Scientist: The target is 5-formyltetrahydrofolate cyclo-ligase from Staphylococcaceae: MDKKSLRQEKIKLMKAFAVEDQKPSADQYLTEALMHTSEYESAKRIGIVLSMPHEVDTYPIISKMISDNKKVYVPETNYKAKEMSFKHVDDLSNIGPDDKGINHVISDTEISNDLDLLIVPGLAFNDAGYRIGYGGGYFDKFLTHHQQSTISLIYDFQLDDFEIEAHDQPVQALIIATTK

The starting nanobody, numbered sequentially along its chain, is: QVQLQESGGGLVQAGGSLRLSCAASGGIDSVNYMGWFRQAPGKEREFVAASSLFTGKTYYADSVRGRFTISRDNAKNTVYLEMNSLKPEDTAVYYCAAMFSLDPFTDDLDDDAFWGQGTQVTVSS

The predicted pose of the binder on its target:
Amino acid sequence: MDKKSLRQEKIKLMKAFAVEDQKPSADQYLTEALMHTSEYESAKRIGIVLSMPHEVDTYPIISKMISDNKKVYVPETNYKAKEMSFKHVDDLSNIGPDDKGINHVISDTEISNDLDLLIVPGLAFNDAGYRIGYGGGYFDKFLTHHQQSTISLIYDFQLDDFEIEAHDQPVQALIIATTK
Amino acid sequence: QVQLQESGGGLVQAGGSLRLSCAASGGIDSVNYMGWFRQAPGKEREFVAASSLFTGKTYYADSVRGRFTISRDNAKNTVYLEMNSLKPEDTAVYYCAAMFSLDPFTDDLDDDAFWGQGTQVTVSS
Repeated sequence: MDKKSLRQEKIKLMKAFAVEDQKPSADQYLTEALMHTSEYESAKRIGIVLSMPHEVDTYPIISKMISDNKKVYVPETNYKAKEMSFKHVDDLSNIGPDDKGINHVISDTEISNDLDLLIVPGLAFNDAGYRIGYGGGYFDKFLTHHQQSTISLIYDFQLDDFEIEAHDQPVQALIIATTK
Repeated sequence: QVQLQESGGGLVQAGGSLRLSCAASGGIDSVNYMGWFRQAPGKEREFVAASSLFTGKTYYADSVRGRFTISRDNAKNTVYLEMNSLKPEDTAVYYCAAMFSLDPFTDDLDDDAFWGQGTQVTVSS
């Protein structure tokens, strides 16, 4: 199965699951399981994405991280430079749309790629921690140049087999929610 | 698979208007955005406008904001680009795209989006 077909399949499954009664409890399980990892407990500086509606809901996770006195950073992508960096979120009320209408931190906060833990998104994962993302390769590039603990929060239907490319970077751990 | 068919291009005088259409077939629920890119001779393909298939939010390049309007007919899986106050610098081939994300910057563009064949827009001075 090629990468384009796999992306299509997983997006379709995630959109279908996003409207199911089980979505909130699956997301809650992923949140609770993350909070009990040693990686989370020891981390002070955590990177995490701002989720789209079909994804694992990261907004409650960000709220818990802030209440746990973690410094939370979310991606800010320079589309012209094709670079990703992380910007501090001090309050979710400071999230708003960018020039393309995509949510980002609207306040003038610290940019830092020095993270203890990075929560890495994706569409498909194998059991070795490799991912198929939306394209662009931003996380593979980031992981090539930065060292930190890495965890992905996924639904069981995101597991699959696919070919690994030479520059792909795996995450260190998967937390998997059962969706059946 | 997702297939895209553009229509509505043509020749128009500066200050004029055109409406482009892009009909999608096959698996549109497997992508997150539909929109338009354009490519002038000797230039790279650039983003013009997009609409989220999930939220309905619209997105525009600065060069077209206020002049172009993207809209969608969900029942027909069709997006429209209403282009007003056209300028000669708007002359380009306009491509419809169905995208997983708004930033398909990879070494393999065919893996990041589905593309139409393109429709020529020419704005005479």

Colleague: Every structure and outcome here comes from a prediction model, and none is measured.

Scientist: Would D to Q at position 29 be a predicted gain or loss for binding?

Colleague: A loss. In the baseline, our best design so far, this CDR1 aspartate forms a salt bridge with the target's K12. Glutamine has no charge to offer that lysine, which may be why the model cannot place the variant reliably.

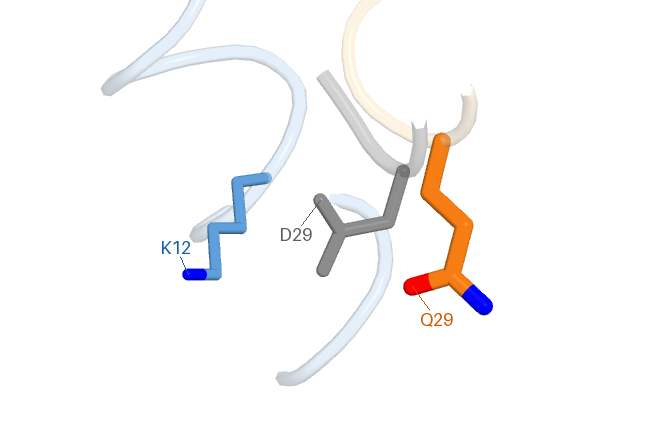
D to Q at position 29 beside the target's K12, with the old side chain gray, the new one orange and target residues blue. Dashes in these pictures mark polar contacts in a single prediction; only those that persist from model to model count as bonds in the text.

Scientist: Is V to K at position 31, together with F to M at position 100, predicted to improve on the baseline?

Colleague: No, it's a step backward, with no dependable pose. V31 in CDR1 makes a backbone hydrogen bond to the target's K15, while F100 in CDR3 lies against the target's K4, R7, Q8 and I11. The design adds positive charge near a lysine-rich helix and removes an aromatic ring, and either could be responsible.

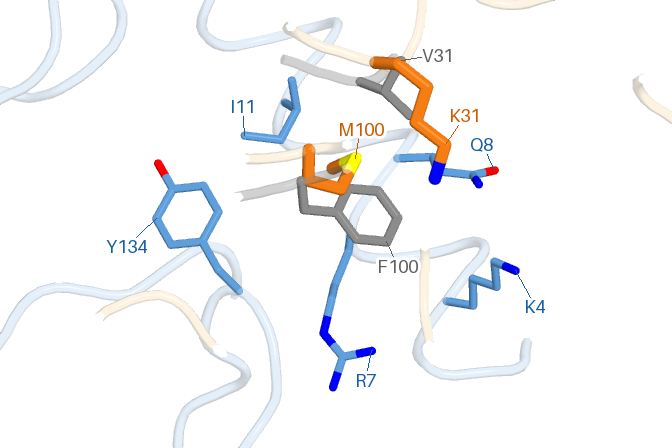
F to M at position 100 and V to K at position 31, with the target's K4, R7, Q8, I11 and Y134.

Scientist: Does Y to P at position 33 improve predicted binding?

Colleague: No, it makes it worse. This CDR1 tyrosine rests against the target's M52. Proline removes the ring and restricts the backbone, so it may disturb the loop, but the pose is too uncertain to tell.

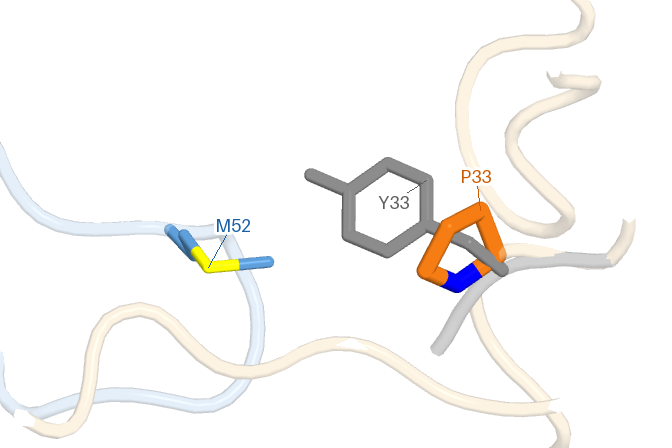
Y to P at position 33 near the target's M52, with the variant overlaid on the earlier pose.

Scientist: True or false: with F to R at position 114, the design is expected to bind less tightly than the baseline.

Colleague: True. F114 in CDR3 packs against the target's K4 and Q8, and the variant has no trustworthy placement. A ring can lie along a lysine's carbon chain, whereas arginine probably brings an unwelcome positive charge.

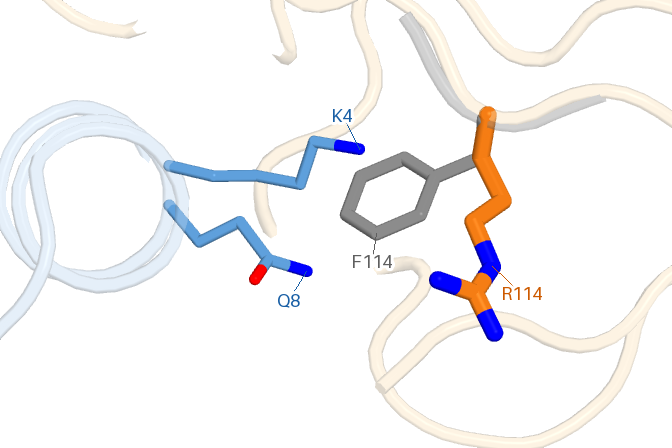
F to R at position 114 near the target's K4 and Q8, with the variant overlaid on the earlier pose.

Scientist: Would N to A at position 32 be a gain or a loss in the predictions?

Colleague: A loss. N32 in CDR1 touches the target's I11 and hydrogen-bonds to its K15. The model finds no convincing pose with alanine, which is presumably too short to fill that space.

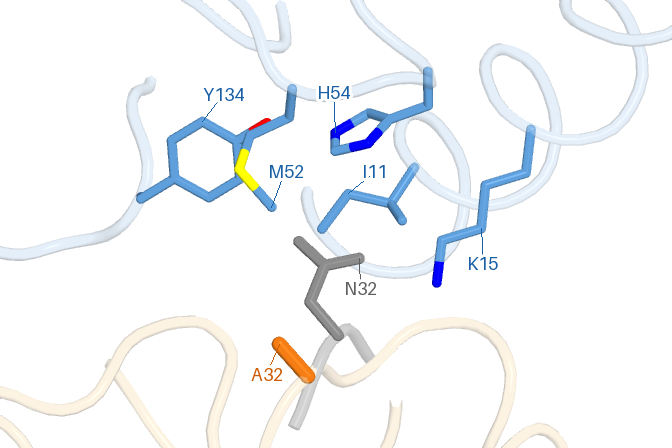
N to A at position 32, with the target's I11, K15, M52, H54 and Y134.

Scientist: Is N to L at position 32 a predicted improvement on the baseline?

Colleague: Yes, an improvement. Leucine gives up the hydrogen bond but keeps the contact with the target's I11 and also packs against its K15, H54 and Y134. The binder's D29 gains a backbone hydrogen bond to K15. Taken with alanine, this suggests that filling the space matters more than being polar. This design becomes the baseline.

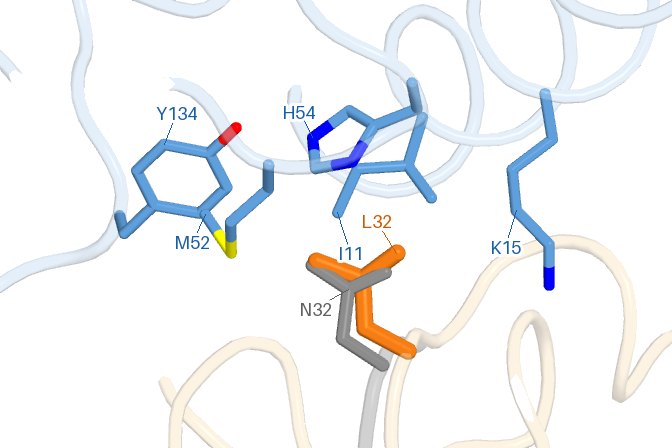
N to L at position 32, with the target's I11, K15, M52, H54 and Y134.

Scientist: Does V to A at position 31, with F to P at position 114, improve modelled binding?

Colleague: No, it makes it much worse, and the pose is unreliable. Alanine could in principle keep V31's backbone bond to the target's K15. Proline removes the ring lying against the target's K4 and Q8 and constrains CDR3. That makes it a plausible culprit, but the two effects can't be separated.

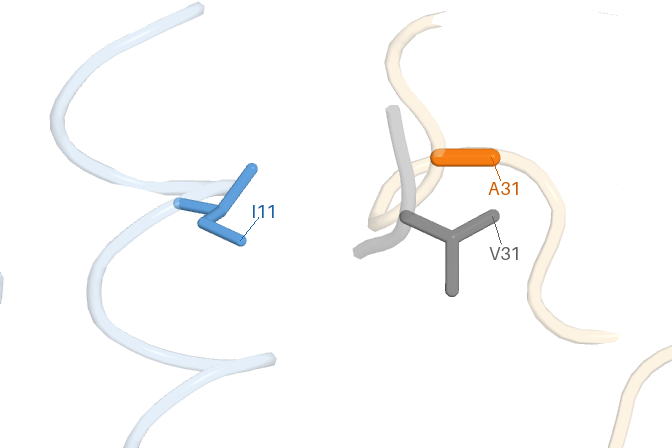
V to A at position 31, with the target's I11.

Scientist: True or false: K to G at position 57, plus A to G at position 113, is predicted to weaken binding.

Colleague: False; predicted binding is tighter. K57 in CDR2 hydrogen-bonds to the backbone of the target's G101, while glycine there makes no consistent contact. Position 113 in CDR3 keeps its backbone bond to the target's K4. Elsewhere, the binder's D103 gains a salt bridge with the target's K82, and its F105 meets the target's K80. Extra flexibility or reduced positive charge may help the loops settle, though neither mutation can take the credit alone. Both join the baseline.

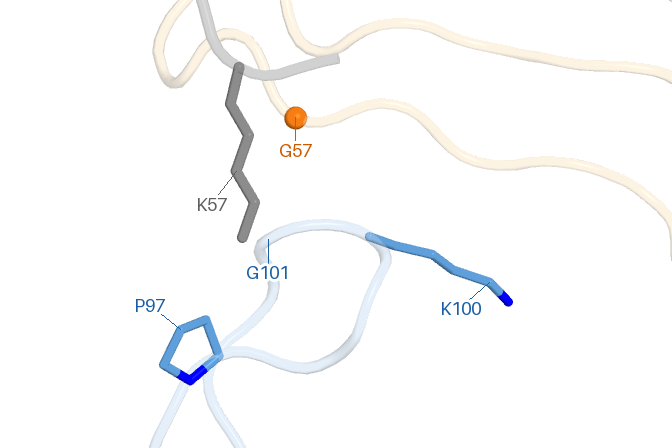
K to G at position 57, with the target's P97, K100 and G101.

Scientist: Would T to G at position 55 be a computed gain or loss?

Colleague: A gain. This CDR2 threonine packs against the target's P53, which glycine only grazes. However, the neighboring binder residue F54 now reaches the target's V19, and the binder's Q1 hydrogen-bonds to the target's Q8. Glycine may let the loop seat its phenylalanine better. The mutation is carried forward.

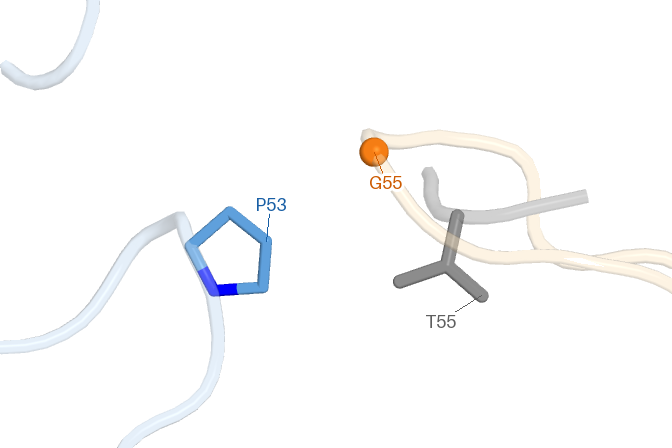
T to G at position 55 beside the target's P53.

Scientist: Is L to T at position 102 expected to improve on the baseline?

Colleague: No, it's a step backward. L102 in CDR3 packs against the target's I102, while threonine sits against the target's M52 and Y134. The binder's Y33, P104 and F105 pick up contacts, but its L32 leaves the target's K15, and the hydrogen bonds from binder Q1 to target Q8 and binder D103 to target Y138 disappear. The smaller, more polar side chain seems to shift the fit unfavorably.

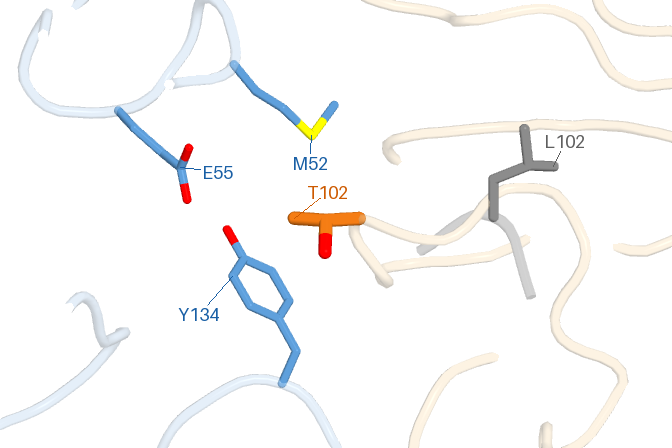
L to T at position 102 with the target's M52, E55 and Y134, the old binder overlaid on the new pose.

Scientist: Does F to T at position 100 improve predicted binding?

Colleague: No, it makes it much worse, and the model can't settle on a pose. The ring spans the target's K4, R7, Q8 and I11, a stretch of helix that threonine is probably too small to cover. With only one mutation here, the evidence for F100 is clearer than in the methionine design.

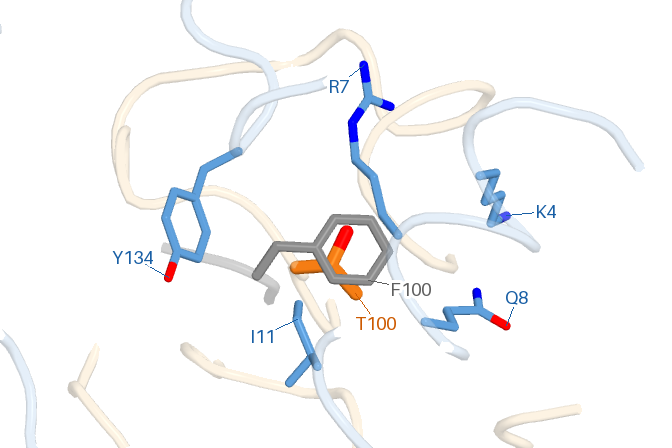
F to T at position 100, with the target's K4, R7, Q8, I11 and Y134.

Scientist: True or false: L to T at position 102, with F to G at position 105, gives weaker predicted binding than the baseline.

Colleague: True. Threonine again trades the target's I102 for M52 and Y134, and the hydrogen bond to the target's Y138 goes. F105 in CDR3 lies against the target's Y79 and K80, whereas glycine just brushes the target's K100. The threonine is a setback on its own, so this says little about glycine.

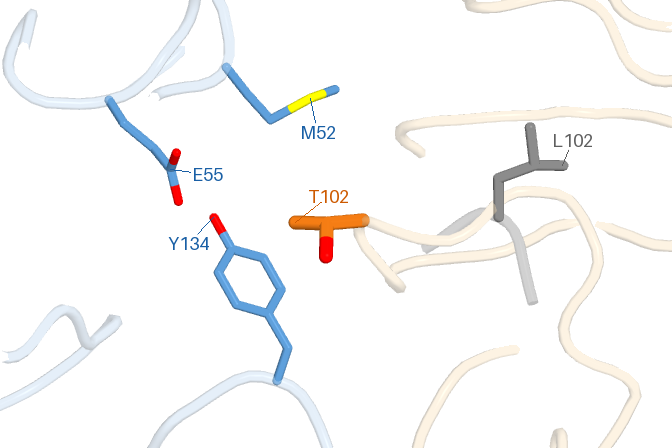
L to T at position 102 near the target's M52, E55 and Y134, the old binder overlaid on the new pose.

Scientist: Would L to T at position 102, with D to N at position 112, be a predicted gain or loss?

Colleague: A loss. D112 in CDR3 only skims the target's G135, and asparagine adds just a faint touch on the target's Y134. Threonine makes the same switch as before, and the binder loses its packing from L32 to the target's K15 and from Y59 to the target's K100, along with the bond to Y138. Removing the charge offers no evident rescue.

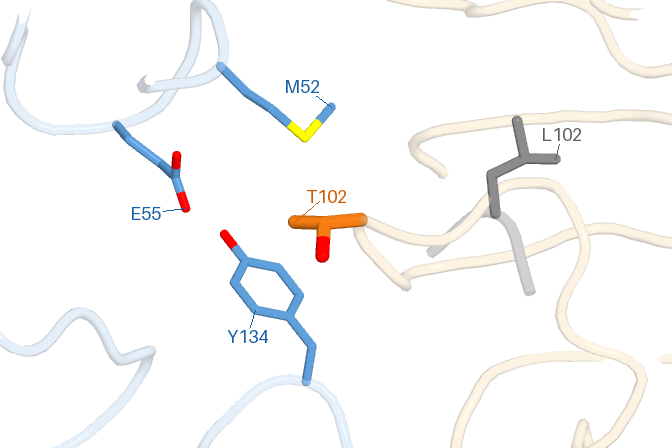
L to T at position 102, with the target's M52, E55 and Y134 and the old binder overlaid on the new pose.

Scientist: Is Y to W at position 33 an improvement in the predictions?

Colleague: No, a large step backward. In this baseline, tyrosine hardly meets the target's M52. Tryptophan reaches the target's K100 and I102, and the binder's F54 gains contact with M52. But the binder's D29 loses its salt bridge to the target's K12, and both L32 and F54 come off the target's K15. The bigger ring appears to pull the binder away from that helix.

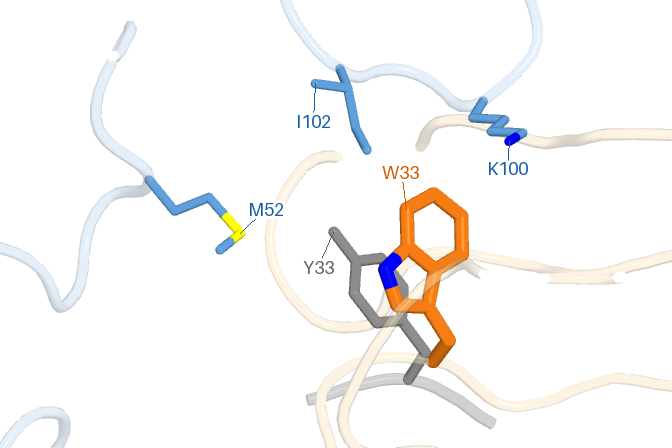
Y to W at position 33, with the target's M52, K100 and I102.

Scientist: Does F to G at position 105, with D to G at position 107, improve computed binding?

Colleague: No, it's roughly neutral, and the baseline stays. The binder's packing from F105 to the target's Y79 and K80 is lost, as is that from P104 to Y79. The light touch on the target's K82 passes from position 107 to 105. The contacts don't explain why this costs so little; this part of CDR3 may simply be tolerant.

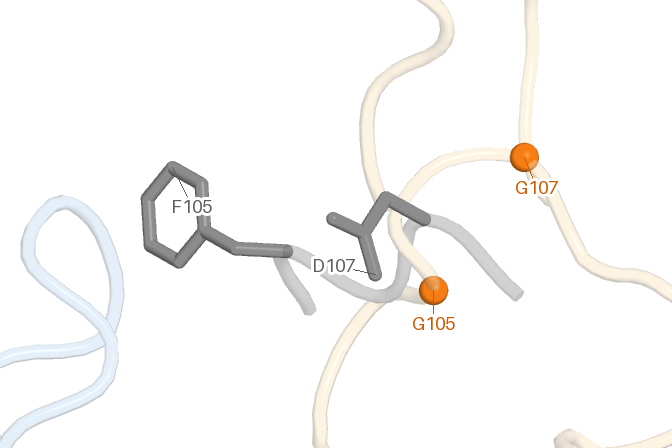
F to G at position 105 and D to G at position 107, the old binder overlaid on the new pose, with no target residue close enough to draw.

Scientist: True or false: V to W at position 31 is predicted to bind less tightly than the baseline.

Colleague: True. Tryptophan keeps the backbone bond to the target's K15 and adds packing on its K4 and Q8. Meanwhile, the binder's S30 loses its hydrogen bond to Q8, F114 leaves K4, and L32 leaves K15. The ring seems to compete with residues that already serve this helix.

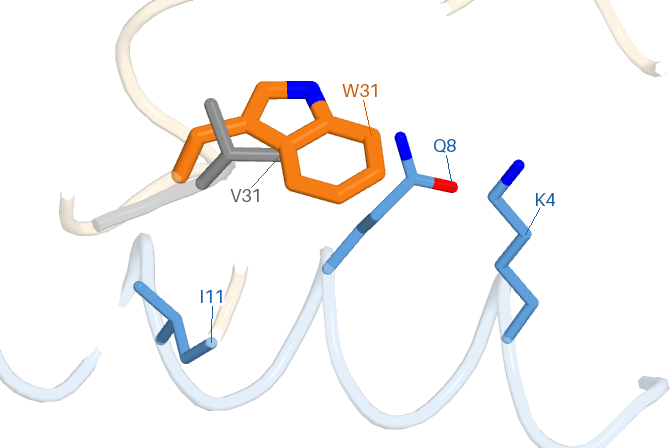
V to W at position 31, with the target's K4, Q8 and I11.

Scientist: Which design is best overall?

Colleague: The one with N to L at position 32, T to G at position 55, K to G at position 57 and A to G at position 113. It is predicted to be far better than the start, with moderate confidence in its interface. Its sequence is: QVQLQESGGGLVQAGGSLRLSCAASGGIDSVLYMGWFRQAPGKEREFVAASSLFGGGTYYADSVRGRFTISRDNAKNTVYLEMNSLKPEDTAVYYCAAMFSLDPFTDDLDDDGFWGQGTQVTVSS

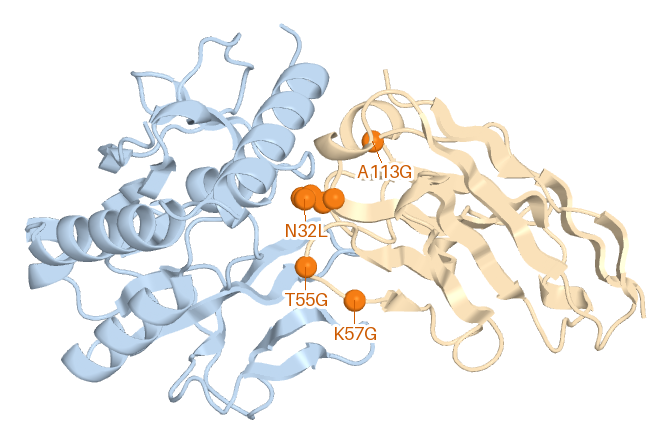
The final complex, with the target pale blue, the binder pale orange and side chains that differ from the start as orange spheres.

Scientist: So what does this target want from a binder?

Colleague: The predictions favor close coverage of the target's helix from K4 to V19. On the binder, that means phenylalanines at 100 and 114, an acidic residue at 29 for the target's K12, and a leucine-sized hydrophobic side chain at 32. F54 also lies on that helix, though no design varies it. Away from the helix, they favor leucine at 102 against the target's I102, while the binder's D103 pairs with the target's K82 and Y138. Glycine is favored at binder position 55, and at 57 and 113 as a pair, while 105 and 107 look tolerant.

They argue against tryptophan at 31 or 33, proline at 33, alanine at 32, threonine at 100 or 102, and arginine at 114. Above all, they discourage gaining new contacts at the expense of the existing fit along the helix.